Biochemist: This site on a CoA-binding protein from Nitrososphaerota mixes lysine and arginine side chains with hydrophobic groups and backbone that needs hydrogen-bond partners. How does a nanobody satisfy all three?

The target sequence is MNYFNIFSRSKNIAVIGLSKNRTKDSYRISQYMESSGYEITPINPTADFIMNKKAFSSLLDLPKNIVKNLDIVNIFRKSEHVLPIIKECIEIKKKYDNLNTIWMQIGIQNNNANTLVSETSLNLVMNKCIMIEHKKYLDSIN

The starting nanobody is QVQLVESGGGLVQVGGSLRLSCVVSGSIFERALVGWYRQAPGKRREMVADINGDGREFYAGSVKGRFTISRDNAKKTSYLQMNNVKPEDTGVYYCRLRLAGVYWGQGTQVTVSS

Co-folded model of the target and the binder:
Amino acid sequence: MNYFNIFSRSKNIAVIGLSKNRTKDSYRISQYMESSGYEITPINPTADFIMNKKAFSSLLDLPKNIVKNLDIVNIFRKSEHVLPIIKECIEIKKKYDNLNTIWMQIGIQNNNANTLVSETSLNLVMNKCIMIEHKKYLDSIN
Amino acid sequence: QVQLVESGGGLVQVGGSLRLSCVVSGSIFERALVGWYRQAPGKRREMVADINGDGREFYAGSVKGRFTISRDNAKKTSYLQMNNVKPEDTGVYYCRLRLAGVYWGQGTQVTVSS
């Protein structure tokens, strides 16, 4: 519904669980977002490079020039594994203040994540595909 | 249709200044992310600076403190002020706009000479 400001204002997306396998949804969706003009940073401890970009083991391993400009954390991890990631996002938000959105993909939701972010200004999106919602946003500005 | 026209490129001495302009037509400019990318011969095109619709500025580390990006929404124009230029700033500078799609200008050559 109201993702217009997220898409229009954001540039930098860190993708948690971005697979090196080109057939996986996390890869295809991240490739779509890159072709749409966003800068993708892969977070995957099992690979050095994904989409011809340096991959990092965690959000906390990101260099300062990347993490201070981060707008969105897009999560492709199972619902029961998201809370540590949410806590990392909160620490990044406290330190750099630029991060505005945590985006959990389709099939991923966790009510405890709502509780964790409730004392912050972070937007939490659950159980939505960032690519599908971005396409809706493009339709709304035409 | 969206069109981007760069101007202001040319020859500049080391330590000198140059101002690039990019005029955008056919878009909702004020909502777009607009910026400047550059490409030296034999290298990949790299981001130099971006400015979003809220006026938030993003810079490559190699130019921070020396270059300033700005926008004038009334004129649908983005500016890149290049100060204290160095030989490594030589390259073709492209205006880039992101809104419904990603759009590029044709580029303008900047050559830094001693």
């Amino acid at each position: 519904m109201n993702y217009f400001n997220i898409f229009s204002r954001s540039k930098n997306i860190a993708v948690i669980g971005l697979s090196k396998n080109r057939t996986k949804d996390s890869y295809r969706i991240s490739q779509y977002m890159e072709s749409s003009g966003y800068e993708i940073t892969p977070i995957n401890p099992t690979a050095d490079f994904i989409m011809n970009k340096k991959a990092f083991s965690s959000l906390l391993d990101l260099p300062k020039n990347i993490v201070k400009n981060l707008d969105i954390v897009n999560i492709f991890r199972k619902s029961e594994h998201v809370l540590p990631i949410i806590k990392e996002c909160i620490e990044i938000k406290k330190k750099y203040d630029n991060l505005n959105t945590i985006w959990m993909q389709i099939g991923i939701q966790n009510n405890n994540a709502n509780t964790l972010v409730s004392e912050t200004s972070l937007n939490l999106v659950m159980n939505k595909c960032i690519m599908i919602e971005h396409k809706k946003y493009l339709d709304s500005i035409n | 249709q969206v069109q981007l026209v760069e101007s202001g490129g040319g020859l500049v001495q080391v330590g000198g200044s140059l101002r690039l302009s990019c005029v955008v037509s056919g878009s909702i400019f004020e909502r777009a992310l607009v910026g400047w990318y550059r490409q030296a011969p034999g290298k990949r095109r790299e981001m130099v600076a971006d400015i979003n619709g809220d006026g938030r500025e993003f810079y490559a580390g190699s130019v921070k403190g020396r270059f300033t990006i700005s926008r004038d929404n009334a004129k649908k124009t983005s500016y890149l002020q290049m100060n204290n230029v160095k030989p490594e700033d030589t390259g073709v500078y492209y205006c880039r706009l992101r809104l419904a799609g990603v759009y590029w200008g044709q580029g303008t050559q900047v050559t830094v000479s001693s």

Structural biologist: Every structure and binding effect here comes from computation, not measurement. Numbering runs sequentially along each chain, with no antibody scheme. At the start, the nanobody's CDR1 touches target F4 and K11, and CDR2 faces R9 and K11, with binder D50 forming a salt bridge to the lysine. CDR3 reaches the target's backbone and I141. This is our initial working design.

Biochemist: What does F58→D do in CDR2?

Structural biologist: Predicted binding is about the same. Binder F58 rests against target K11 and N69, whereas aspartate forms a salt bridge with K11. Elsewhere, binder N52 loses its hydrogen bond to the target's R9 backbone. The gains and losses may cancel, and the working design stays as it is.

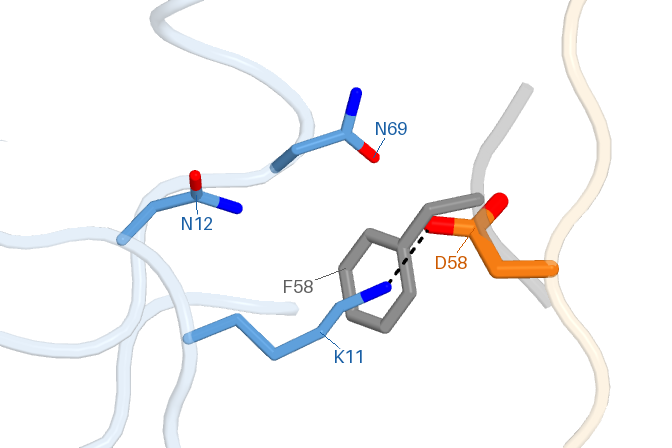
F58→D near target K11 and N69, with the old side chain gray, the new one orange and target residues blue. In every panel, a dashed line is a polar contact in that particular model; the text goes by what most predictions agree on, which may be fewer bonds.

Biochemist: And F58→D together with N52→L in CDR2 and A100→Y in CDR3?

Structural biologist: That design is predicted to bind better, and it becomes the working design. D58 again pairs with target K11. L52 trades a backbone hydrogen bond for nonpolar contact with target R9, although binder D54 sits less snugly against that arginine. Y100 lies against target I141, which alanine only grazes. Since F58→D alone is neutral, the added mutations probably matter, but their shares cannot be separated.

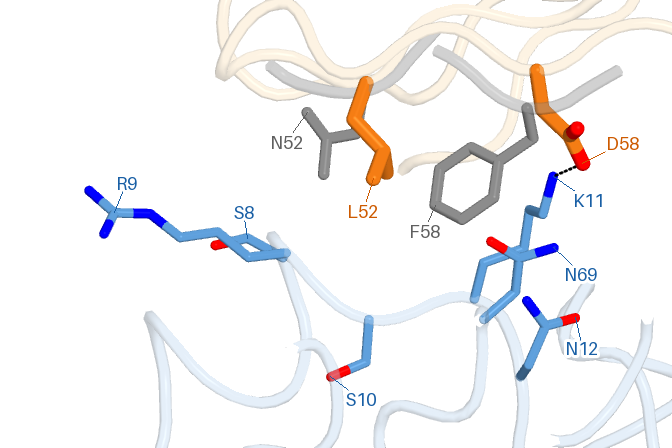
F58→D and N52→L beside target R9, K11 and N69.

Biochemist: What about R31→Y in CDR1?

Structural biologist: It brings a large predicted gain, and we carry it forward. Arginine touches target F4, while tyrosine touches both F4 and I141, hydrophobic residues on helices from opposite ends of the sequence. Binder D54 also settles back against target R9. A neutral ring plausibly suits this greasy patch better than a flexible, charged chain.

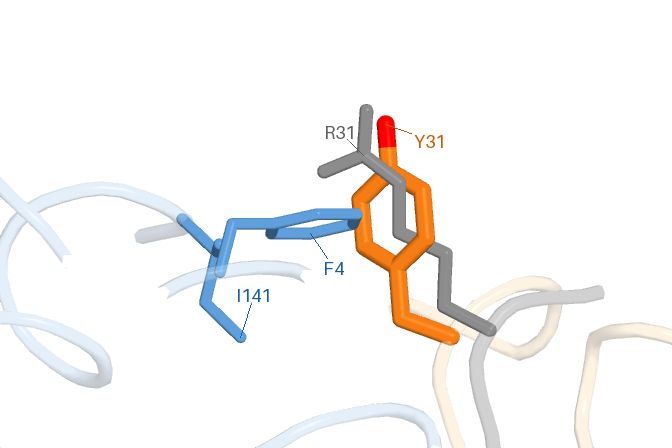
R31→Y with target F4 and I141.

Biochemist: Suppose we combine Y31→S with D54→K and R56→E in CDR2.

Structural biologist: The combination is predicted to bind far worse, with no reliable placement on the target. Serine removes the ring that meets target F4 and I141. In the working design, binder D54 pairs with target R9, and binder R56 pairs with target D71 and hydrogen-bonds to N98. Reversing both charges could turn attraction into repulsion, but no single mutation can be blamed.

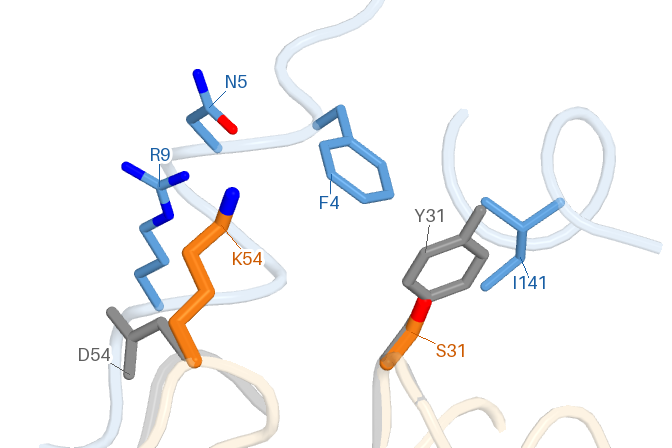
Y31→S and D54→K, overlaid on the earlier pose, near target F4, R9 and I141.

Biochemist: How does R98→K in CDR3 fare?

Structural biologist: The predicted loss is large. Binder R98 hydrogen-bonds to the backbone of target F7 and S10 while lying along S36, G37 and Y38. With lysine, the complex has no trustworthy pose. The charge is retained, so I infer that arginine's reach and its flat, multi-donor guanidinium group are what count.

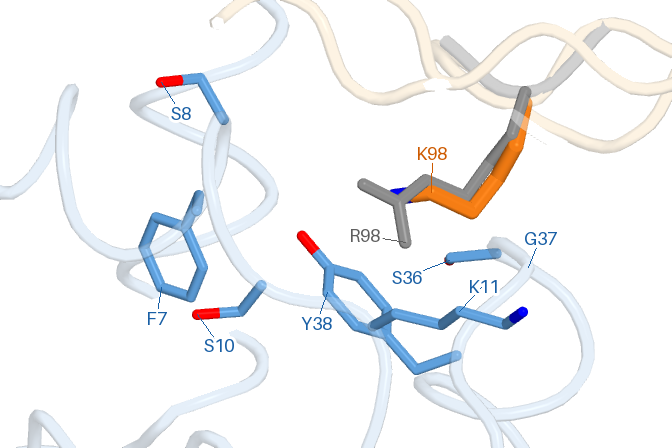
R98→K among target F7, S10, S36, G37 and Y38.

Biochemist: Back in CDR1, what happens with Y31→W?

Structural biologist: Tryptophan is predicted to be very harmful. It still touches target F4 and I141, as tyrosine does, though binder L52 loses a contact it has with target K11. Those contacts hardly explain so large an effect. Perhaps the bulkier double ring shifts how the nanobody sits.

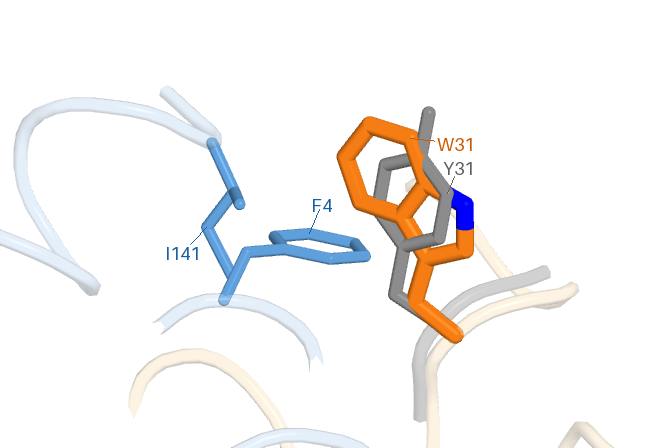
Y31→W next to target F4 and I141.

Biochemist: What does the prediction say for R98→Q?

Structural biologist: Much weaker binding is predicted, and the nanobody's position becomes uncertain. Glutamine can donate hydrogen bonds, but it is shorter and uncharged, so it probably cannot link the backbone of target F7 and S10 as arginine does.

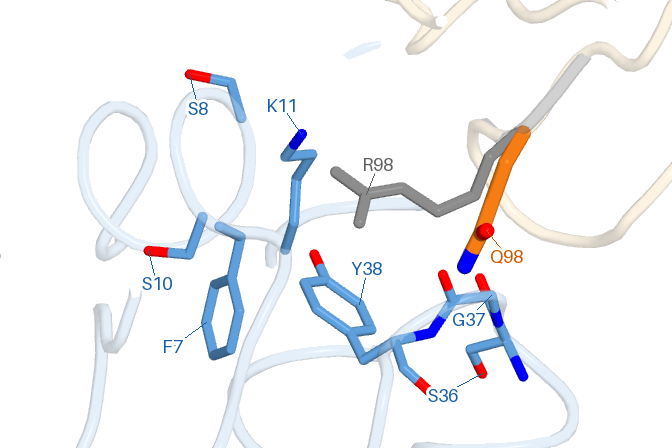
R98→Q, overlaid on the earlier pose, with target F7, S10 and Y38.

Biochemist: And L52→H in CDR2?

Structural biologist: This design is predicted to bind far worse, with no dependable pose to inspect. Leucine nestles against target R9 and K11, whose charged tips sit on long hydrocarbon stems. A rigid, polar imidazole may fit those stems poorly. Polarity alone is an incomplete explanation, since the starting design docks with asparagine here.

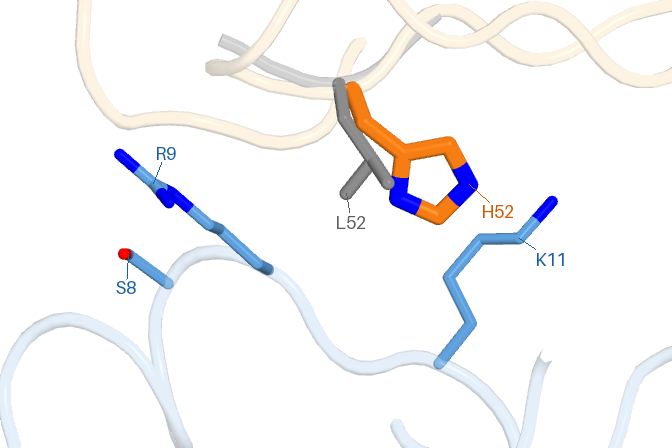
L52→H, overlaid on the earlier pose, beside target R9 and K11.

Biochemist: What is the effect of Y31→F?

Structural biologist: It is predicted to be harmless, with no clear gain, so tyrosine stays. Phenylalanine meets the same target residues, F4 and I141. That suggests the hydroxyl is dispensable and that, given the tryptophan result, a single six-membered ring is the useful feature.

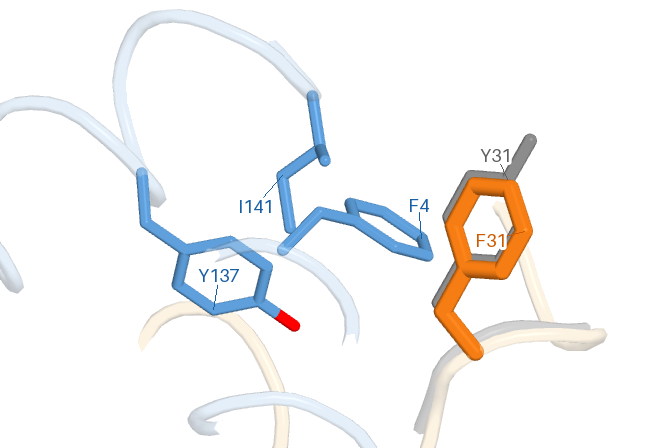
Y31→F near target F4, Y137 and I141.

Biochemist: How about R98→Y?

Structural biologist: A large predicted loss follows, and no convincing complex emerges. A ring could in principle lie against target S36, G37 and Y38, but one hydroxyl on a stiff side chain seems unable to replace arginine's hydrogen bonds to the F7 and S10 backbone.

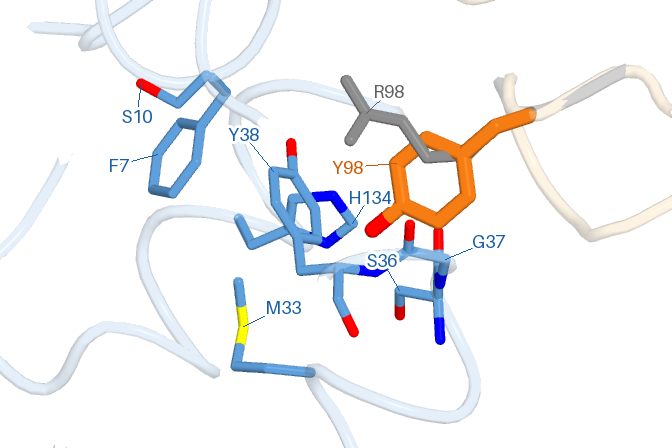
R98→Y, overlaid on the earlier pose, among target F7, S10, S36 and Y38.

Biochemist: In CDR2, what comes of D58→T?

Structural biologist: Predicted binding is essentially unchanged, and the working design keeps aspartate. The salt bridge to target K11 becomes a hydrogen bond from threonine. Binder D50 already offers that lysine a negative charge, which may be why position 58 accepts an aromatic, acidic or small polar residue.

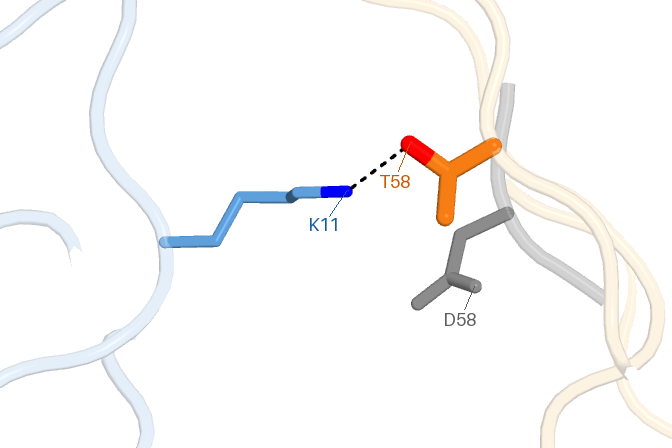
D58→T beside target K11.

Biochemist: What about L99→T in CDR3?

Structural biologist: It is predicted to be helpful and joins the working design. Leucine leans on target I141, whereas threonine only brushes I141 and L138. Meanwhile, binder I28 gains contact with I141, and binder R98 adds a hydrogen bond to the target's G37 backbone. The smaller side chain may let its neighbors settle. Binder L52 loses its contact with target K11, so that loss alone is unlikely to explain the Y31→W result.

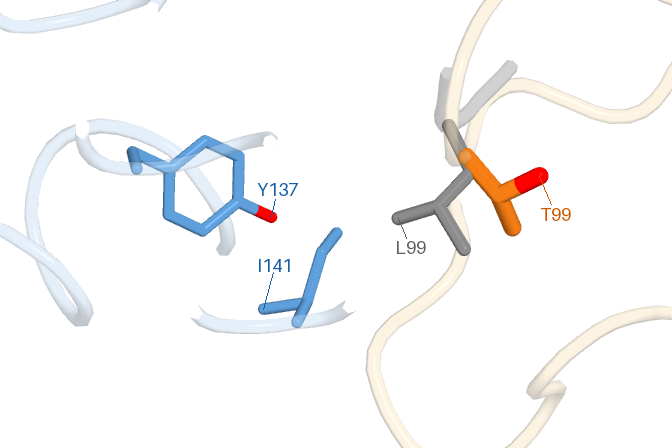
L99→T near target Y137 and I141.

Biochemist: With that in place, how does R98→L do?

Structural biologist: It is predicted to bind much worse, and its docking is unresolved. Arginine here bonds to the backbone of target F7, S10 and G37. Leucine's side chain has no donors, so it would presumably leave those groups without partners.

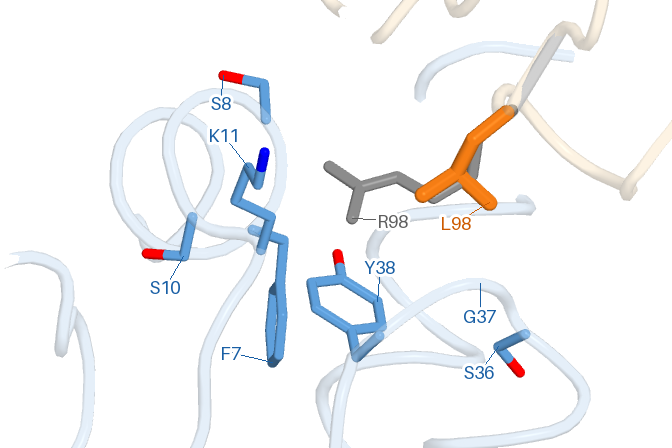
R98→L, overlaid on the earlier pose, with target F7, S10 and G37.

Biochemist: And D54→Q in CDR2?

Structural biologist: That gives a predicted gain, so we keep it. By this stage binder D54 scarcely reaches target R9, while the longer glutamine lies against it. Binder D58 draws closer to target K11, and binder R56 swaps its hydrogen bond to target N98 for simple surface contact. Close fit seems worth more here than a poorly placed opposite charge.

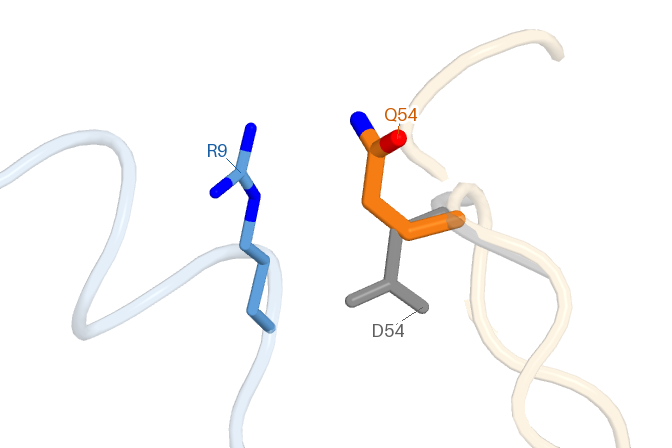
D54→Q alongside target R9.

Biochemist: What does R98→Y do in this background?

Structural biologist: It is predicted to be severely harmful. The nanobody adopts a different pose, in which tyrosine touches target D25, I106 and C129 and hydrogen-bonds to Q105. These contacts lie away from arginine's site at target F7 and S10, and they apparently do not make up for leaving it.

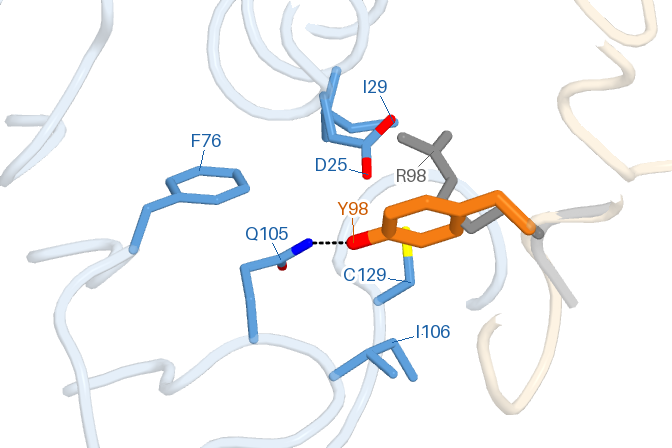
R98→Y, with the old binder overlaid on the new pose, near target D25, Q105, I106 and C129.

Biochemist: And R98→K in the same working design?

Structural biologist: Once again the predicted loss is large, with no credible pose. The mutations at 99 and 54 do not appear to make lysine a substitute for arginine against the target's F7 and S10 backbone.

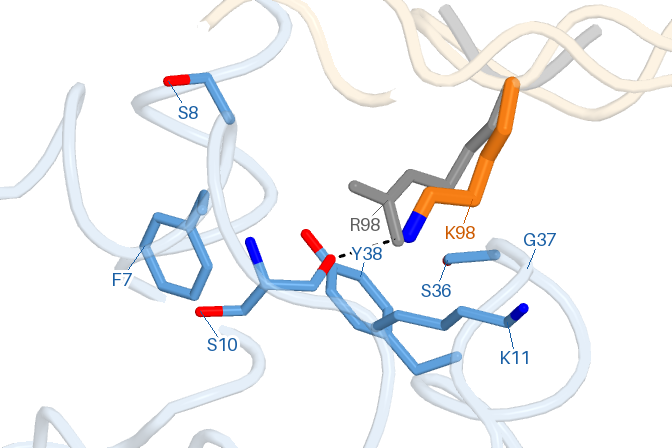
R98→K with target F7, S10, S36, G37 and Y38.

Biochemist: Which design comes out best overall?

Structural biologist: The one carrying R31→Y, N52→L, D54→Q, F58→D, L99→T and A100→Y. It is predicted to bind far better than the start, and its modelled interface is confident.

Its sequence is QVQLVESGGGLVQVGGSLRLSCVVSGSIFEYALVGWYRQAPGKRREMVADILGQGREDYAGSVKGRFTISRDNAKKTSYLQMNNVKPEDTGVYYCRLRTYGVYWGQGTQVTVSS

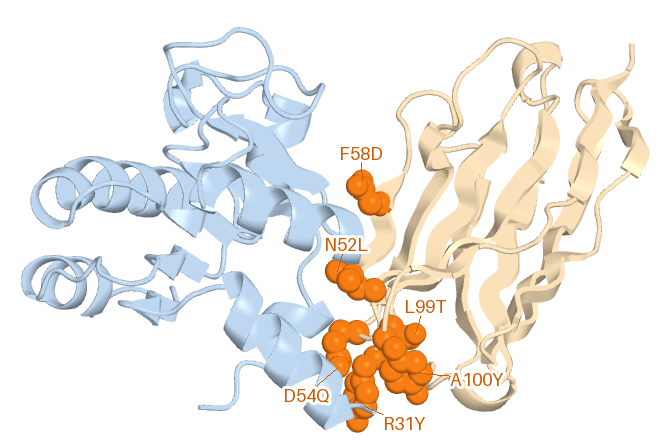
The whole final complex, with the target pale blue, the binder pale orange and side chains that differ from the start as orange spheres.

Biochemist: So what does this target want from a binder?

Structural biologist: Above all, the predictions favor arginine at binder position 98, bonding to the backbone of target F7 and S10 and lying along S36 to Y38. Lysine, glutamine, leucine and tyrosine all bring large predicted losses there. Binder R96 also bonds to the target's G37 backbone, though it is never varied.

For the hydrophobic patch, they favor tyrosine or phenylalanine at binder 31, which in the final design rests on target F4 while binder I28 and Y100 cover I141. Threonine is preferred to leucine at 99, apparently because it leaves room for its neighbors.

Along target R9, they favor close contact from binder L52 and Q54. Target K11 pairs with binder D50 and D58, although position 58 is tolerant, and binder R56 pairs with target D71. The predictions argue against tryptophan at 31, histidine at 52, removing the ring at 31 while reversing the charges at 54 and 56, and every tested replacement of R98.